# Mutational analysis of a nanobody against a Streptomyces Ig-like domain-containing protein

The starting design was a 120-residue nanobody (VHH) modelled against an Ig-like domain-containing protein from Streptomyces, which it met with all three CDRs and part of its framework. All structures and outcomes here were computed rather than measured, and real binding may differ.

Target sequence: MLTAARTGTKGAAAAVLAAGLLLSPGFTSSARAADSAPCTPDRNYPGTFLCRIWGSNVNLRSAPDPHAPVSATSPAGGVLRVQCQVRGGRATYGDYWHTWWVKTPAVGMAKSAYMSEIFLVGGGNDEPDSGLPNC

Starting nanobody: QVQLQESGGGLVQAGGSLRLSCAASGSNFSIRIMGWYRQAPGKQRELLASIFGNGFTEYADSVKDRFTISRDNAKNTVYLQINSLKPEDTAVYYCNSEDPKYTSSPYDYWGQGTQVTVSS

Predicted starting complex, target first:
């Protein structure tokens, strides 16, 4: 299933009447466009969340700061497991910028790391993800 | 500004295949989320598949066994391979381009569509 902004369901839009045609195609503005894709709880690992990301080999850093050392890169497949989010140093990438960072959980010998929320799908600049708790 | 032009539609017998293409103009193709939708007469437009700049793909359950989305960033082109076509696949097929961060208008662009008609 796609993210909330990209869900394939045809709920209210599937029942479009003449009124739906007059005001909007019953699904285009509210169902798919505009909405961020907030991170969602991972049913298999309670206390963590799955976040859709859009970059490749995105830097994961040892602290929530763009000058902190890179300790890993994002996994293949466009999904990152995270624990929480925190305000940190301001990162920029083209016209995108953010002061919020997601923190990955420590798993086995792998330590937590931080990724700029620039690379979360949706949300716009400097808005914290609505699906994540603060660290 | 992004402009999208679909091609590759046409008339095909049930069980056949088509490859749809969507040529994109504008900058930043490699980071865009590209998608394919369709709309049959009298029905709502439905999302079929999307592909991120990093290559991650998603498919509607109704088509995931038969449709494959791909992209060629060097050619600014996204493709939809549609196999084992059925009469119910008859629709206008649309290409879509979205900003990965600003997923709302005005950063959301659509092509004009290409007709696919599947005869029995």

Residues are numbered sequentially along each chain, not by an antibody scheme. In CDR3, binder residues D99 to F102's starting counterpart, Y102, lay against target W54, Y96 and the stretch from E117 to N125, while binder D108 formed a salt bridge with target R32. In CDR2, N54 hydrogen-bonded to the backbone of target I53 and G55, and E58 paired with target R52. CDR1 placed I31 on target W54, and the framework touched target R6, A14 and F27.

## 1. Y102F

Y102F in CDR3 gave a predicted gain in binding and became the baseline. The tyrosine had rested against target Y96, G124 and N125 and hydrogen-bonded to N125. Phenylalanine gave up that bond but kept the same neighbours in a shifted pose, suggesting that the ring mattered more than its hydroxyl.

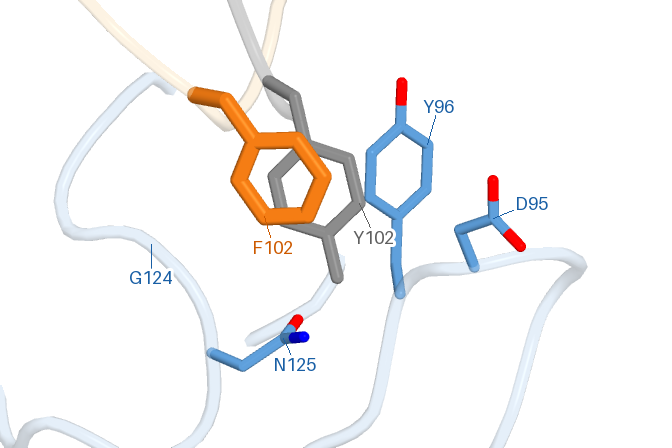
Y102F beside target Y96, G124 and N125, with the old side chain in gray, the new one in orange and target residues in blue. Only one of the repeated predictions is pictured each time, with dashes for its possible hydrogen bonds; only those that persist from model to model count as bonds in the text.

## 2. K101S

With K101S in CDR3, predicted affinity fell sharply. The lysine had lain against target Y96, I118, G122 and G124 and hydrogen-bonded to the backbone of E117, L120 and G122. The serine variant could not be placed reliably on the target. Serine is short and uncharged, so it probably could not replace an ammonium group reaching in among backbone carbonyls.

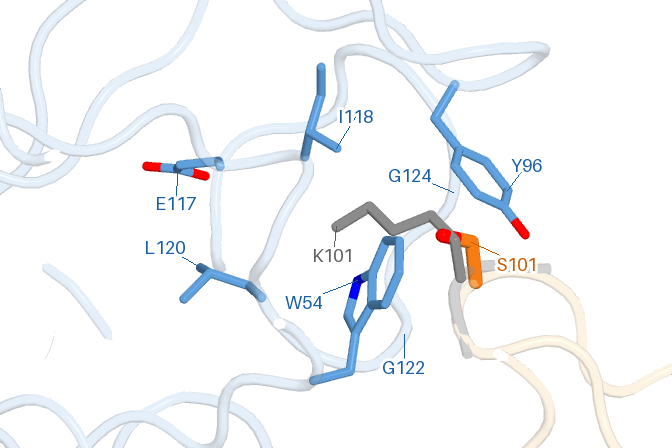
K101S laid onto the earlier pose, with target Y96, E117, I118, L120 and G122.

## 3. F56I

The CDR2 mutation F56I left predicted binding about the same and was not kept. In the baseline, phenylalanine touched target R52, whereas isoleucine met G77 in a shifted pose. Binder F102 gained contact with target D95, and binder F52 lost target W54. An aromatic ring therefore seemed unnecessary at position 56.

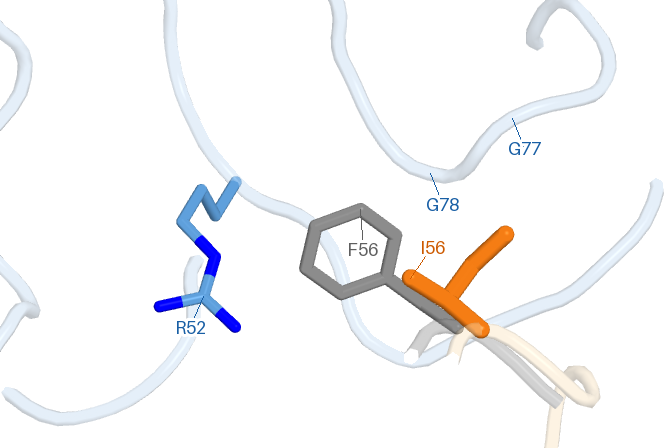
F56I with target R52, G77 and G78.

## 4. D99S

D99S in CDR3 was predicted to weaken binding greatly. The aspartate had both touched and hydrogen-bonded to target Y96, and no dependable complex emerged without it. Serine can also form hydrogen bonds, but it may have lacked the reach or charge that made the carboxylate a good partner for this tyrosine.

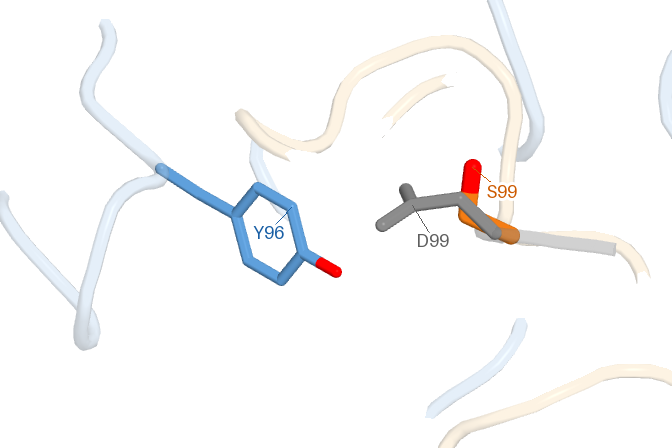
D99S superimposed on the earlier pose, beside target Y96.

## 5. T103I

Predicted affinity was essentially unchanged by T103I in CDR3, so the baseline stood. Threonine had contacted target A34, while the more hydrophobic isoleucine lay against D35, V121 and G122. As the pose shifted, the binder gained contacts with target L2 and R6 but lost packing against R32 and N125. These changes may have offset one another.

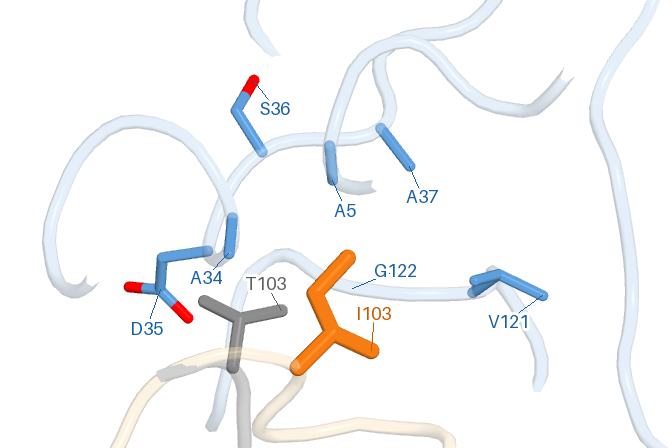
T103I with the old binder laid onto the new pose, near target A34, D35, V121 and G122.

## 6. P100G+D108E

The CDR3 pair P100G+D108E produced a large predicted loss. Binder P100 had sat against target W54 and shared a main-chain hydrogen bond with G122, and binder D108 had formed a salt bridge with target R32. The variant had no well-defined placement. Glycine may have cost both packing and loop rigidity, whereas glutamate kept the charge, but neither mutation was tested alone.

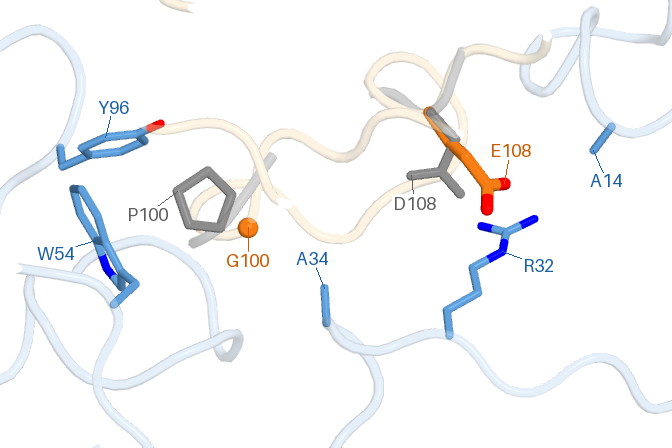
P100G+D108E laid onto the earlier pose, with target R32, W54 and Y96.

## 7. P106N

P106N in CDR3 was predicted to strengthen binding and was carried forward. Neither residue made a persistent contact with the target, so direct interactions did not explain the gain. In the shifted pose, binder F102 reached target D95, and binder T103 gained a backbone hydrogen bond to target R32 and contact with G122. Packing of binder F52 on target W54 and of binder D108 on target R32 was lost. Removing the proline may have let the loop settle differently.

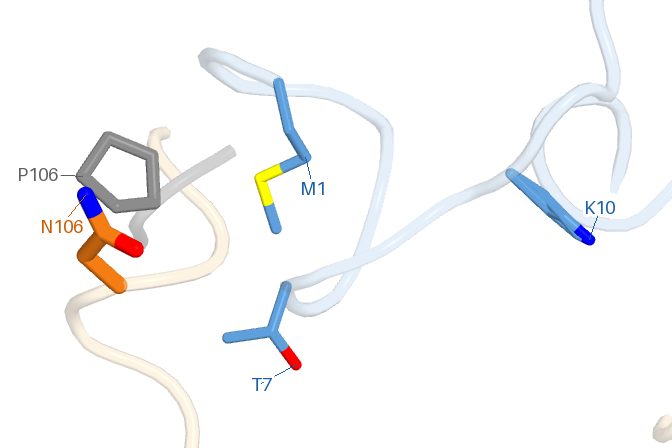
P106N with target M1, T7 and K10.

## 8. N54F+F102Y

Predicted affinity fell steeply with N54F+F102Y, in CDR2 and CDR3 respectively. Phenylalanine at 54 touched target W54, G55, S56 and G78 but could not make the asparagine's hydrogen bonds to the backbone of I53 and G55. Tyrosine at 102 regained its bond to target N125 and added one to the backbone of D95. The lost CDR2 bonds were a plausible cause, although F102Y also reversed an earlier gain, and the two effects were not separated.

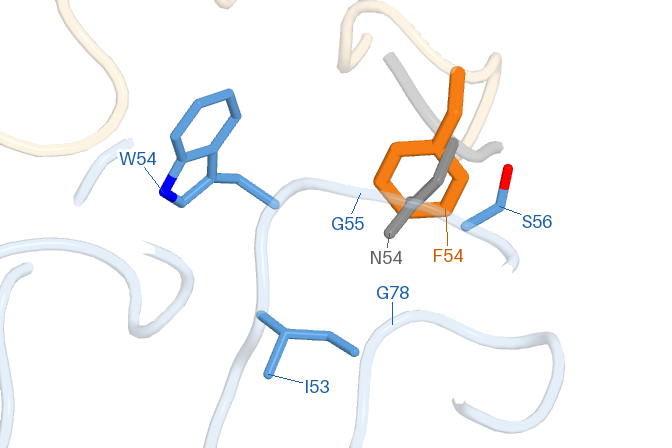
N54F among target I53, W54, G55, S56 and G78.

## 9. E58D

E58D in CDR2 made no appreciable difference to predicted binding and was not adopted. The shorter aspartate lost the salt bridge to target R52 and found no lasting partner. The bridge between binder E98 and target R32 also disappeared, while binder F52 regained target W54. Either these ion pairs contributed little or the recovered packing compensated for them.

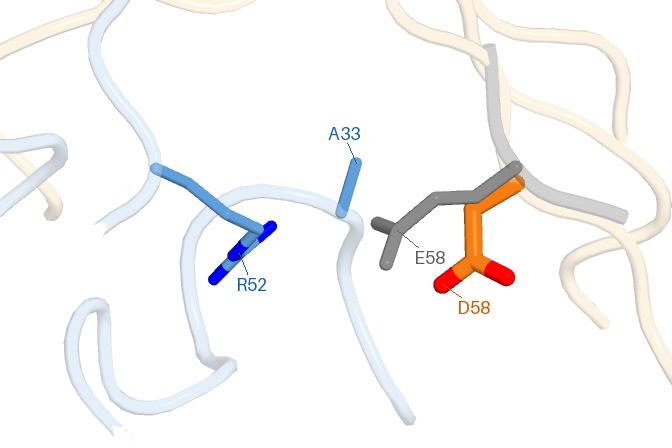
E58D with target A33 and R52.

## 10. N54L+D99S

Combining N54L in CDR2 with D99S in CDR3 led to a large predicted loss. The original residues had hydrogen-bonded to the backbone of target I53 and G55 and to target Y96, respectively, and the variant's position on the target was uncertain. D99S alone had been similarly damaging in design 4 and could account for the result, leaving the effect of leucine unresolved.

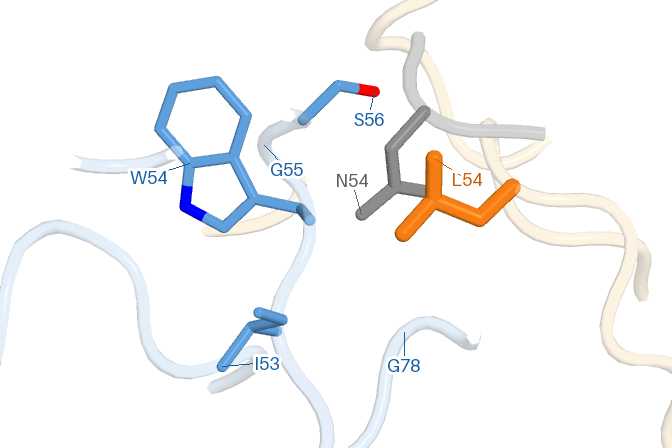
N54L near target I53, W54, G55 and S56.

## 11. F56G+E98K

With F56G+E98K, in CDR2 and CDR3 respectively, predicted affinity rose, and both mutations entered the baseline. Binder F56 had rested on target R52, G78 and V79, whereas glycine only grazed R52 and G77. Binder E98 had formed a salt bridge with target R32 and a hydrogen bond to the backbone of A34, while lysine had no stable contact.

The pose shifted, and binder K101 added hydrogen bonds to the backbone of target I118 and G123, although it lost packing on G122 and binder F102 lost target D95 and N125. Better seating of K101 may have outweighed these losses, but neither mutation could be credited individually.

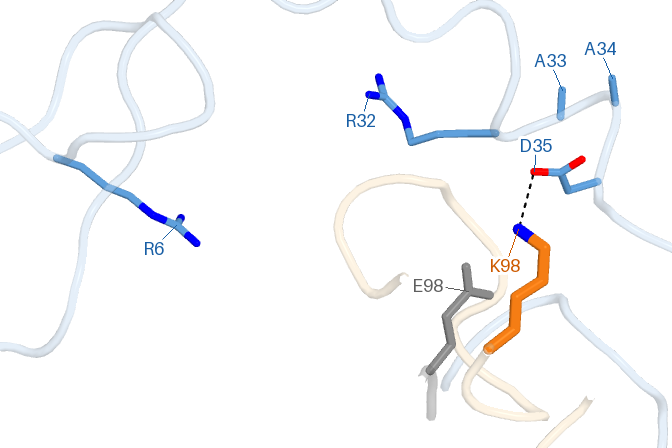
E98K with target R6, R32, A34 and D35.

## 12. K101E

The charge reversal K101E was predicted to weaken binding severely. The baseline lysine hydrogen-bonded to the backbone of target E117, I118, L120 and G122, and the glutamate variant yielded no trustworthy complex. A carboxylate cannot donate hydrogen bonds to carbonyl oxygens and would probably be repelled by them.

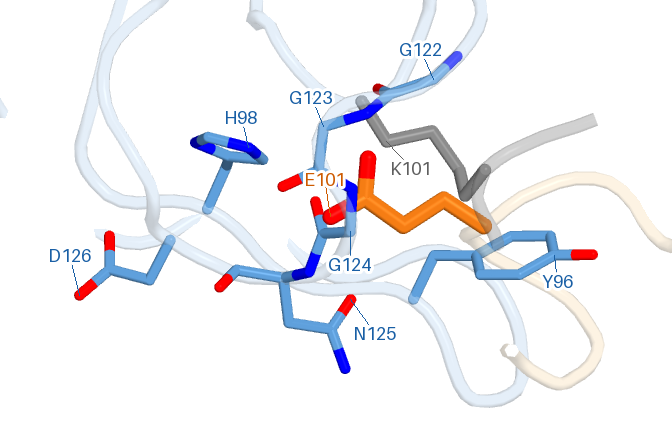
K101E overlaid on the earlier pose, with target Y96, H98 and G122 to D126.

## 13. K101H

K101H caused a large predicted loss. The lysine's backbone bonds and its packing against target Y96, I118 and G124 gave way to an uncertain placement. Histidine can donate hydrogen bonds, but it is shorter, more rigid and mostly neutral, which suggested that a donor alone was not enough.

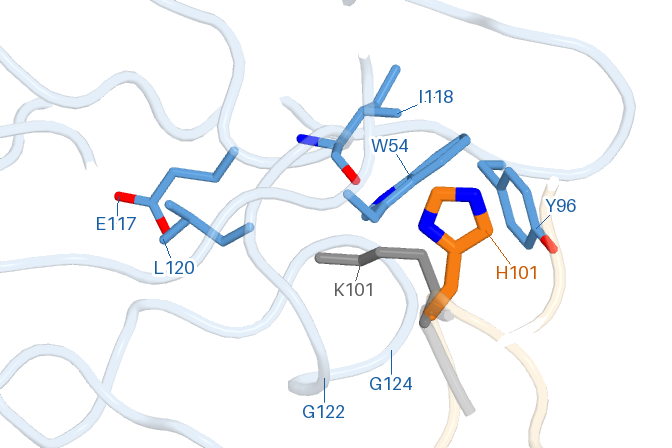
K101H laid onto the earlier pose, with target Y96, E117, I118, L120 and G122.

## 14. K101Q+S104Y

For the CDR3 pair K101Q+S104Y, predicted affinity dropped far below the baseline. Binder S104 had touched target R32, but the variant could not be positioned well enough to assign new contacts. Glutamine lacks the lysine's charge and some of its reach, and the other substitutions at 101 made it the likelier cause. A penalty from the bulky tyrosine could not be excluded.

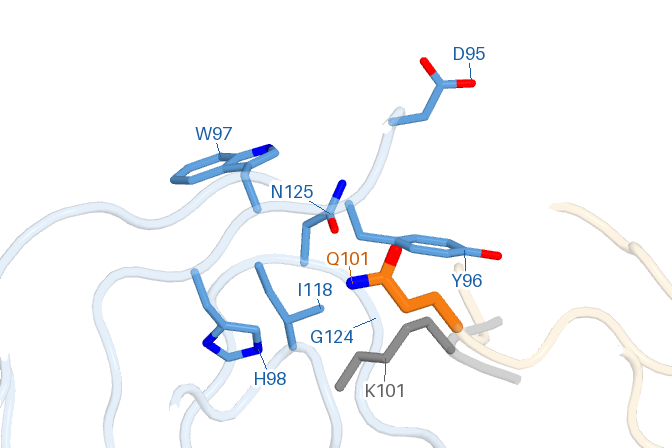
K101Q superimposed on the earlier pose, with target Y96, H98, I118 and G124.

## 15. F102D

F102D in CDR3 brought a large predicted loss. Phenylalanine had lain against target Y96 and G124, whereas aspartate held no consistent contact and the binder adopted a different pose. A small, charged side chain was probably a poor match for a surface formed by an aromatic ring and glycine backbone.

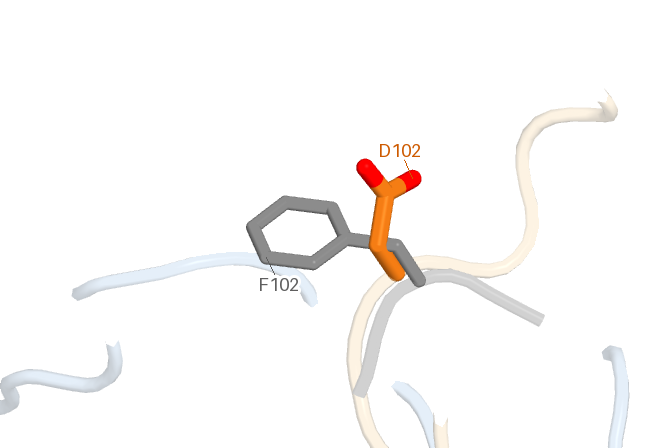
F102D with the old binder laid onto the new pose.

## Final design

The best design was design 11, which carried F56G+E98K+Y102F+P106N. It showed a large predicted gain over the starting nanobody, and its interface was modelled with confidence.

Final nanobody: QVQLQESGGGLVQAGGSLRLSCAASGSNFSIRIMGWYRQAPGKQRELLASIFGNGGTEYADSVKDRFTISRDNAKNTVYLQINSLKPEDTAVYYCNSKDPKFTSSNYDYWGQGTQVTVSS

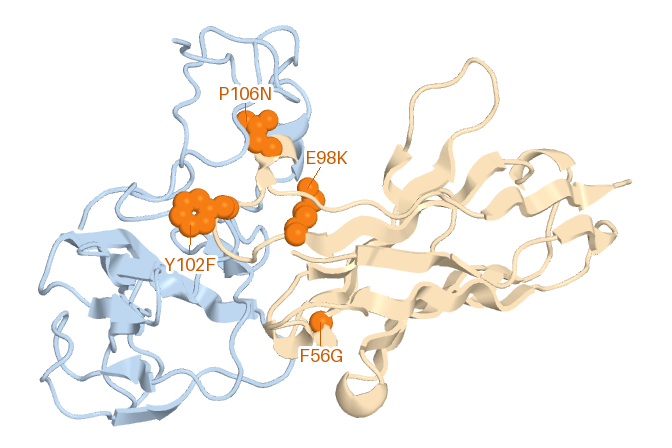
The whole final complex, with the target in pale blue, the binder in pale orange and side chains that differ from the start as orange spheres.

## What the target wants from a binder

The predictions favored an interface built on binder positions 99 to 102. Position 101 called for lysine, whose long, positively charged side chain bonded to the target backbone between E117 and G122. Around it, the preferred residues were an aspartate at 99 to bond with target Y96 and an aromatic ring at 102, with phenylalanine ahead of tyrosine. Proline at 100, against target W54, and asparagine at 54, bonding to the neighbouring target backbone, also appeared worth keeping, although both were changed only in pairs.

The periphery was more tolerant. Binder positions 56, 58 and 103 accepted substitutions, and predicted gains came from P106N and F56G+E98K, whose new residues had little or no target contact. The changes to avoid, according to the predictions, were replacing K101, shortening D99 to serine and exchanging the ring at 102 for an acid.